The surface our nanobody covers is a short helix and the loop that leads from it into a strand. It belongs to a BolA-like protein from Pseudomonadota.

Here is the target: MTPTPEQIADMIRTHLPDADVEVRLYSGNDHFEMTVVSSAFIGKTRVAQHQMVYAALGEHMKQAIHALALKTAAPKE

And here is the starting nanobody: EVQLVESGGGVVQPGGSLRLSCAASGFTISDYGTYWYRQAAGIERELIASIVYDVYIYYVDSVKGRFTISRDNSENTMYLQMNSLRAEDTGLYYCAAQPSGVTKGGGYWGQGTLVTVSS

Structure prediction before any mutation:
Amino acid sequence: MTPTPEQIADMIRTHLPDADVEVRLYSGNDHFEMTVVSSAFIGKTRVAQHQMVYAALGEHMKQAIHALALKTAAPKE
Amino acid sequence: EVQLVESGGGVVQPGGSLRLSCAASGFTISDYGTYWYRQAAGIERELIASIVYDVYIYYVDSVKGRFTISRDNSENTMYLQMNSLRAEDTGLYYCAAQPSGVTKGGGYWGQGTLVTVSS
């Protein structure tokens, strides 16, 4: 079952409560483009930031996500 | 006016249990992501448990298997059941709420309830 953009955002916000999440589905609704901005990313490497997002999506959701293009950033301050 | 009020904190021996409550007023708790944080002296506030849509649940590794987050939507209240408490669990425990699926501004915090785990 393919999650909606809102379900994905809620999964991410479960782990990262302050996150701003933009999600787009395309290519048969199993390819995702995602931008996640969170203060939890401050001082973290890009690899660590991406791992935090992957953890939020969990094992049971990885099979529904065929491909993910992910951008992460800390808030501009 | 929106309020979150924590209760249930206290002094407990290692290995003991406490149940924290977070009563919400001014909004419907089931429309929000809700969270427990804790803060020990000299340390930044740490997210320890989350419940969003009563389906998406997260625990930080240090509490996994010992703490259980839950909500009673008919009472507009969130809970944290804390079992097998350890000295390192000592701290001020806060509940928080953030709107789901909307702009990230405007989250709400409680004032905290103190938990002390001491022999």
């Amino acid at each position: 079952m393919t999650p909606t953009p809102e379900q994905i955002a809620d999964m991410i916000r479960t782990h990262l409560p302050d996150a701003d999440v933009e999600v787009r589905l395309y290519s048969g609704n199993d390819h995702f483009e995602m931008t996640v901005v969170s203060s939890a990313f401050i001082g973290k490497t890009r690899v660590a930031q991406h791992q935090m997002v992957y953890a939020a999506l969990g094992e049971h959701m990885k099979q529904a996500i065929h491909a993910l293009a992910l951008k992460t950033a800390a808030p501009k301050e | 006016e929106v309020q979150l009020v924590e209760s249930g904190g206290g002094v407990v021996q290692p290995g003991g249990s406490l149940r924290l409550s977070c009563a919400a007023s001014g909004f419907t708790i089931s429309d929000y992501g809700t969270y427990w944080y804790r803060q020990a002296a000299g340390i930044e506030r740490e997210l320890i448990a989350s419940i969003v849509y009563d389906v998406y649940i997260y625990y930080v590794d240090s509490v996994k298997g010992r703490f259980t987050i839950s909500r009673d939507n008919s009472e507009n209240t969130m809970y944290l059941q804390m079992n097998s408490l350890r000295a390192e669990d000592t701290g001020l425990y806060y509940c928080a709420a953030q709107p789901s699926g909307v702009t990230k501004g405007g989250g709400y915090w409680g004032q905290g309830t103190l938990v002390t785990v001491s022999s």

All structures and binding effects here are predictions, so experiments might tell a different story. Numbering runs sequentially along each chain, without an antibody scheme, and residues are the binder's unless marked as the target's.

## Mutant 1

We begin with S50->G, S100->I and G101->S. In CDR2, S50 hydrogen-bonds to the backbone of target T14; the other two, in CDR3, only graze target D10 and R13. The mutant comes out behind the start in the prediction, with no reliable placement. Losing the serine hydroxyl may contribute.

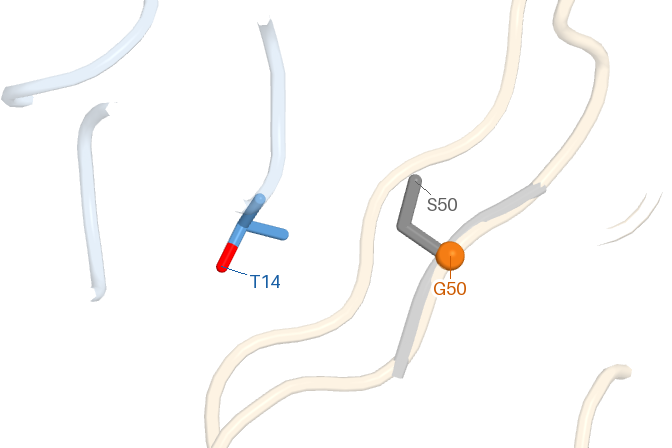
S50->G overlaid on the starting pose near target T14, with old side chains gray, new ones orange and target residues blue. Dashes in these pictures mark polar contacts in a single prediction; the text counts only contacts that most of the models share.

## Mutant 2

Next come S50->T, Y53->F and G101->S. Near S50 in CDR2, Y53 rests against target D10. The prediction puts this behind the start and leaves its position uncertain. Threonine keeps a hydroxyl, so perhaps shape also matters at position 50.

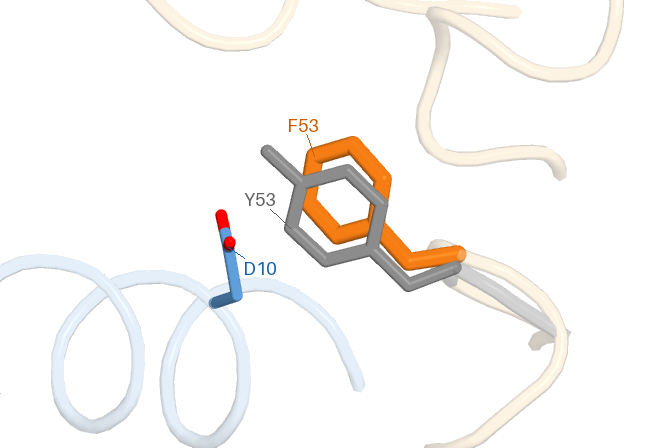
Y53->F on the starting pose, beside target D10.

## Mutant 3

S50->A, Y56->R and I57->L all fall in CDR2. Y56 lies across target D10, M11 and T14, while I57 just brushes that threonine. Again the mutant comes out behind. Its contacts are unresolved, but losing both a hydroxyl and an aromatic face could loosen the fit.

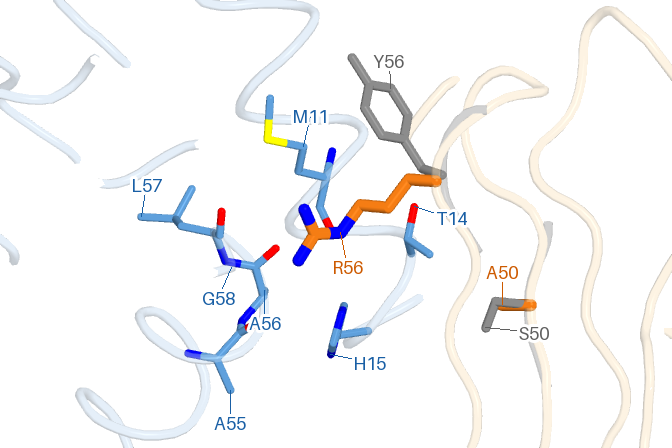
Y56->R and S50->A on the starting pose, near target M11, T14 and H15.

## Mutant 4

Now take S50->N and Y53->S, whose original residues touch target T14 and D10 respectively. This pair lands behind the start, without a trustworthy pose. Asparagine may be too bulky so close to the helix.

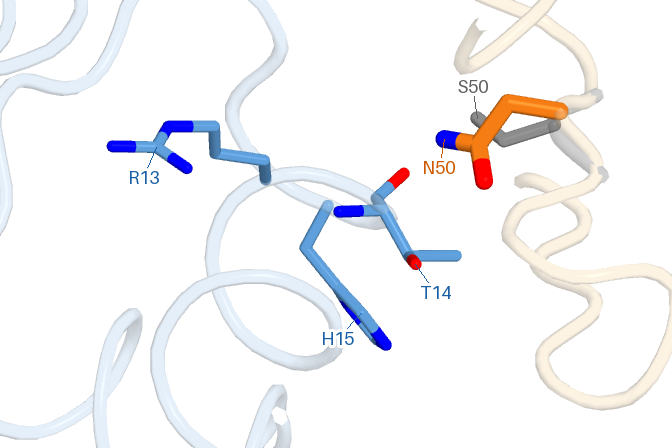
S50->N on the starting pose, facing target R13, T14 and H15.

## Mutant 5

G33->A changes a CDR1 residue with no lasting contact, and Y53->D replaces the ring against target D10. In the prediction they come out behind. No clear arrangement emerges, though repulsion between the two aspartates is plausible.

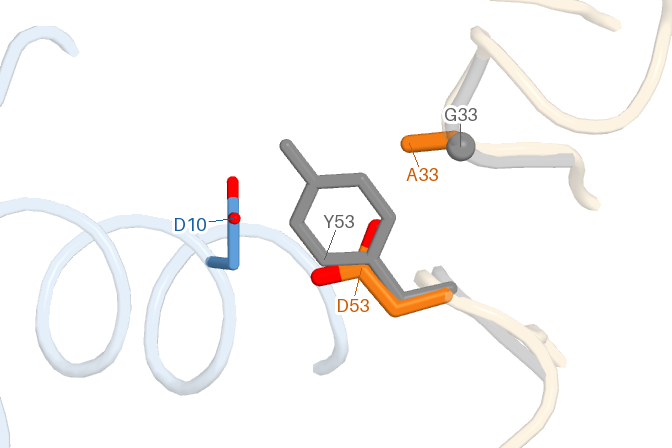
Y53->D and G33->A on the starting pose, with target D10.

## Mutant 6

Y56->E and Y58->Q replace two CDR2 tyrosines that together cover target D10, M11, T14 and H15. The start stays ahead, and the mutant's placement is unclear. Flexible polar side chains probably cover this helix less well than rings.

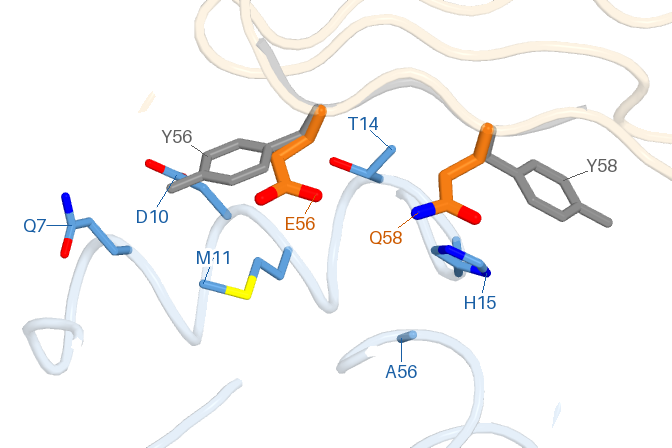
Y56->E and Y58->Q on the starting pose, along target D10, M11, T14 and H15.

## Mutant 7

Consider V52->R, Y56->L and K104->H. V52 and Y56 both touch target D10 and T14, while K104 in CDR3 meets target D20. This combination falls behind in the prediction. With no dependable pose, we can only suspect that arginine crowds the valine's space.

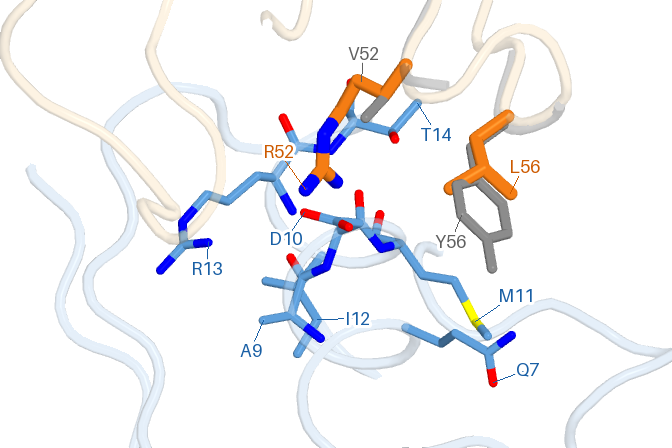
Y56->L and V52->R on the starting pose, near target D10, M11 and T14.

## Mutant 8

Here we have Y58->H, S100->T and G107->L. Y58 touches target T14 and H15, S100 skims the helix, and G107 has no regular partner. The mutant comes out ahead in the prediction and becomes the best design so far.

H58 keeps the tyrosine's contacts, T100 settles against target D10, and L107 reaches target P17. The G105 backbone bonds to target D20, while V52 and Y56 leave target D10. Fuller CDR3 packing may explain the gain, though no mutation is isolated.

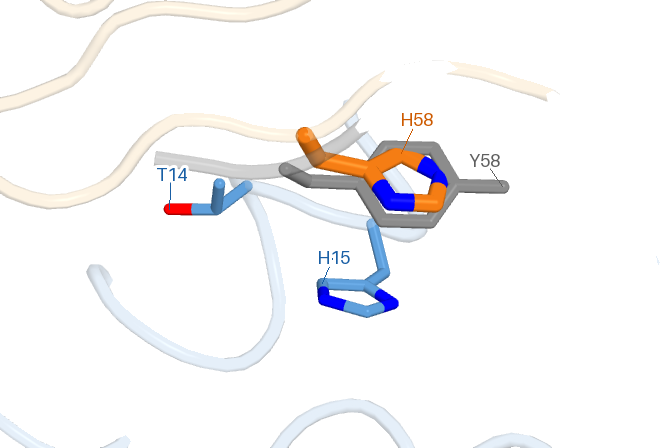
Y58->H beside target T14 and H15.

## Mutant 9

On that new background come H58->R and G101->R. H58 sits against target T14 and H15, and the G101 backbone bonds to target D10. The prediction places this far behind, with no convincing pose. Long arginines may not fit such close quarters.

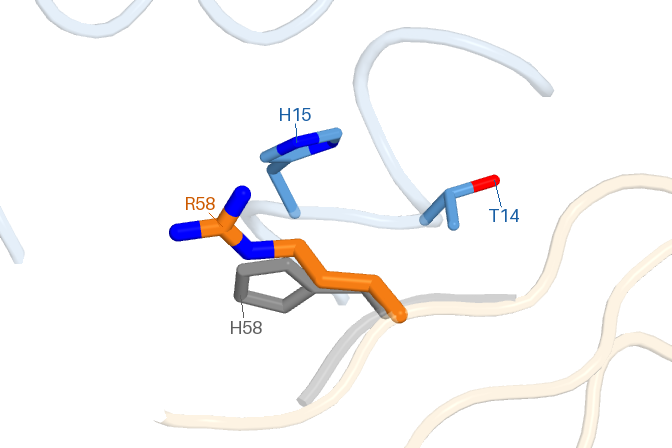
H58->R with target T14 and H15.

## Mutant 10

K104->Y and G105->D alter two residues that contact target D20. The result is roughly level, so neither is kept. Y104 spreads over target D18, A19 and D20, but D105 finds no stable partner, and T103 loses its backbone bonds to target R13 and V21. Gains and losses may cancel.

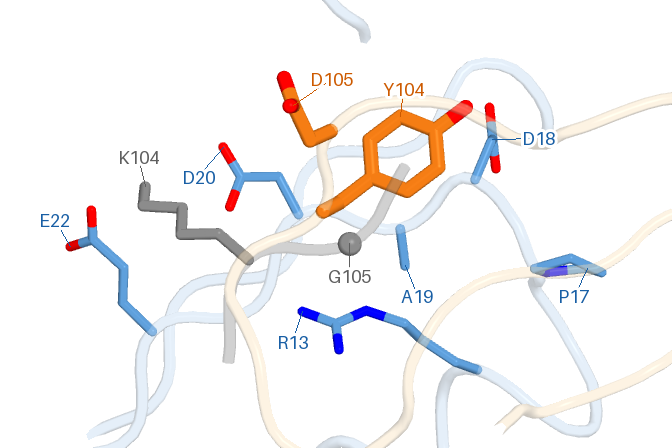
K104->Y and G105->D near target D18, A19 and D20.

## Mutant 11

Next are Y56->T, Q98->M and K104->W. Y56 covers target M11 and T14, Q98 in CDR3 bonds to the backbone of target P17, and K104 touches target D20. This comes out far behind in the prediction. Its geometry is uncertain, but methionine cannot donate glutamine's hydrogen bond, one possible cost among several.

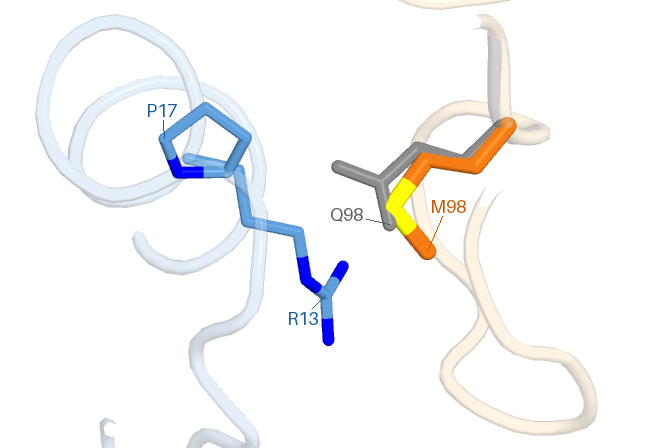
Q98->M on the earlier design's pose, near target R13 and P17.

## Mutant 12

Now for T103->R and G106->T. T103 touches target P5 and bonds through its backbone to target R13 and V21; G106 has no persistent contact. The pair comes out ahead in the prediction, and both carry forward.

Yet R103 only grazes target R13, and T106 holds nothing steadily. Elsewhere, Y53 bonds to target E6, G101 bonds to target R13, and Y56 regains target D10, while G105 loses its bond to target D20 and L107 leaves target P17. These contacts don't clearly explain the gain.

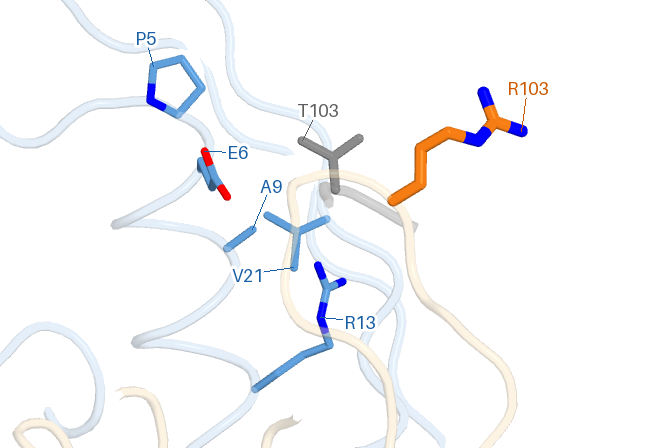
T103->R among target P5, R13 and V21.

## Mutant 13

D31->N changes a CDR1 residue without a steady partner. V102->T changes one that touches target P5 and E6 and bonds to target R13. The prediction is about even, and we keep neither. T102 retains the bond but loses the packing, perhaps offset by new R103 backbone bonds to target R13 and V21.

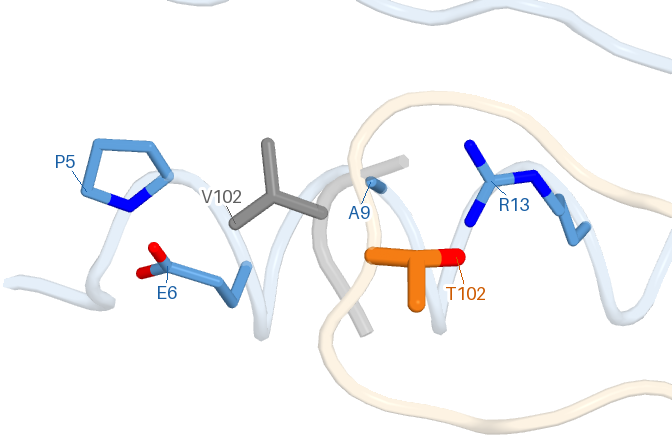
V102->T near target P5, E6 and R13.

## Mutant 14

S50->D and K104->G replace side chains that bond to the backbone of target T14 and D18 respectively. This mutant comes out far behind and cannot be placed reliably. Burying a charge against the helix could be costly, as could removing lysine beside an acidic loop.

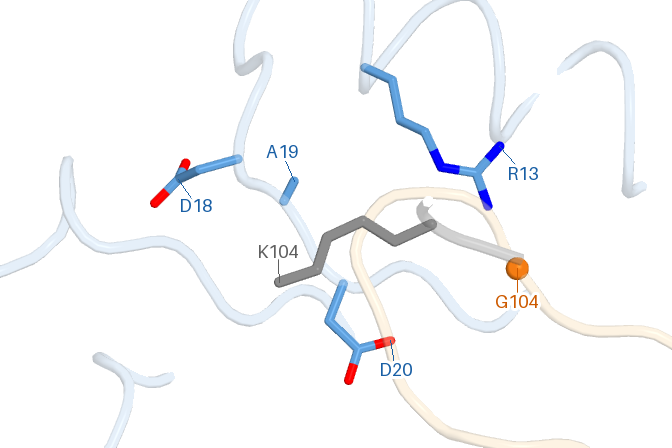
K104->G beside target D18, A19 and D20.

## Mutant 15

Y53->S and Q98->N shorten two side chains. Y53 bonds to target E6 and D10, and Q98 to the backbone of target P17. The prediction puts this ahead, making it the best design so far.

S53 still bonds to target D10, and N98 to target P17. Framework residues Y37 and L47 gain contacts with target P17 and H15 respectively, though Y35 and G101 lose bonds to target R13. Shorter side chains may let the framework approach. Y53->S also appears in mutant 4, suggesting that its company matters.

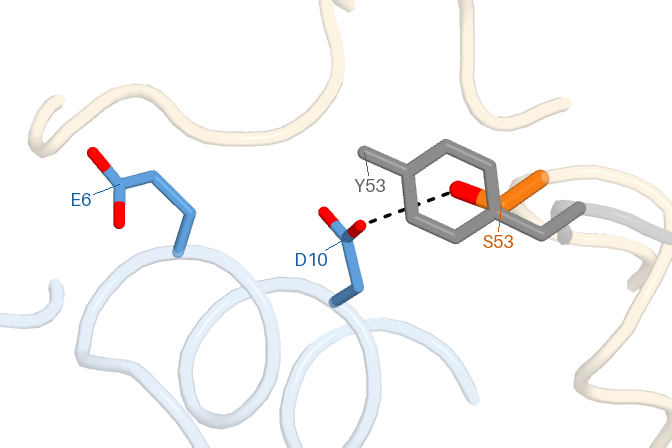
Y53->S with target E6 and D10.

## Mutant 16

H58->Y and R103->T restore starting residues, alongside V102->T. H58 bonds to target H15, while the V102 and R103 backbones bond to target R13. The mutant comes out about level and is set aside. Y58 packs without histidine's bond, but both threonines preserve the backbone bonds, which probably depend little on these side chains.

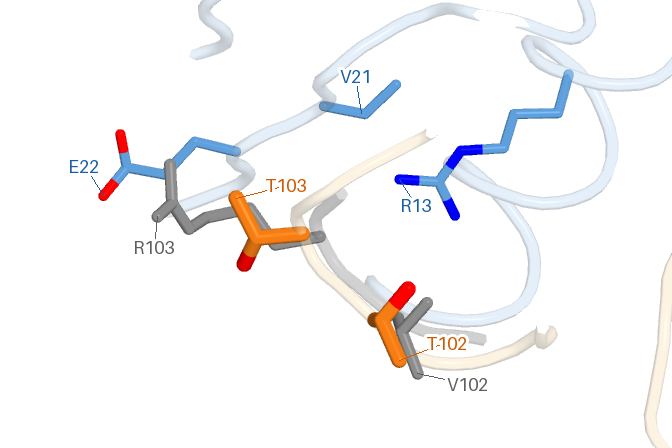
R103->T and V102->T near target R13, V21 and E22.

## Mutant 17

T34->M changes a CDR1 residue with no consistent contact, and N98->H replaces the amide bonded to target P17. Neither design pulls ahead in the prediction, so these are left out. H98 switches to target R13, and M34 remains unengaged. New bonds to that arginine may balance the one V102 loses.

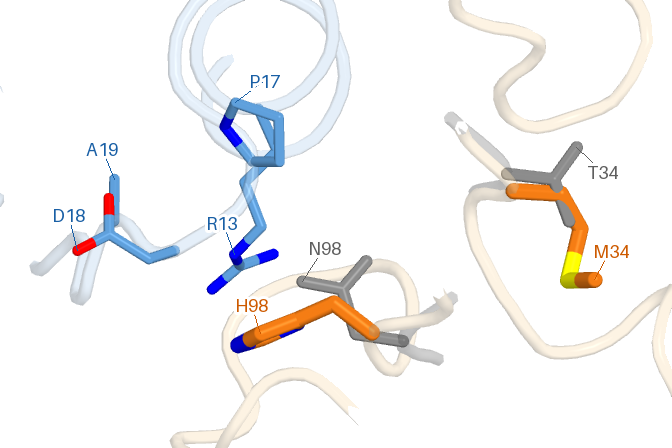
N98->H and T34M's surroundings, including target R13 and P17.

## What this target wants

The overall best is mutant 15: EVQLVESGGGVVQPGGSLRLSCAASGFTISDYGTYWYRQAAGIERELIASIVSDVYIHYVDSVKGRFTISRDNSENTMYLQMNSLRAEDTGLYYCAANPTGVRKGTLYWGQGTLVTVSS

It carries Y53->S, Y58->H, Q98->N, S100->T, T103->R, G106->T and G107->L. It comes out far ahead of the start in the prediction, with moderate confidence in its interface.

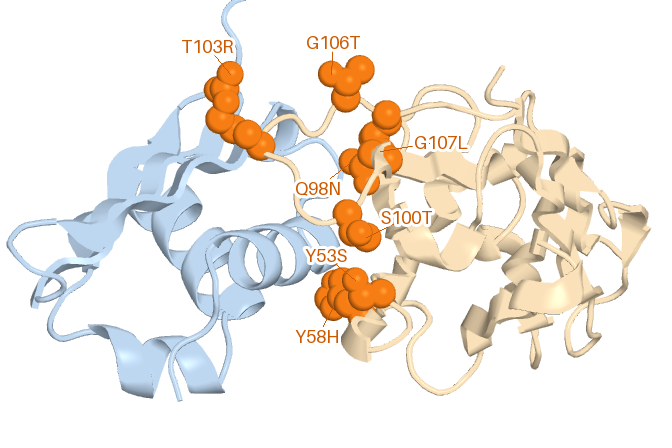
The final complex, with the target pale blue, the binder pale orange and changed side chains as orange spheres.

Along the target's helix, the predictions favor compact S50 and V52, aromatic Y56, a ring at 58 and hydrogen-bonding serine at 53. Around target P17, they favor hydrophobic cover from Y35, Y37, L47 and L107, with a hydrogen-bond donor at 98.

In CDR3, T100 packs against target D10, residues 101 to 105 hold on largely through their backbone, and K104 forms a salt bridge with target D20. Positions 102 and 103 tolerate some variety.

Because mutations always come in groups here, the warnings are inferences. Every mutant that replaces S50 or Y56 falls behind, so the predictions favor keeping both, and avoiding arginine at 52, 58 or 101 and an acidic side chain facing target D10.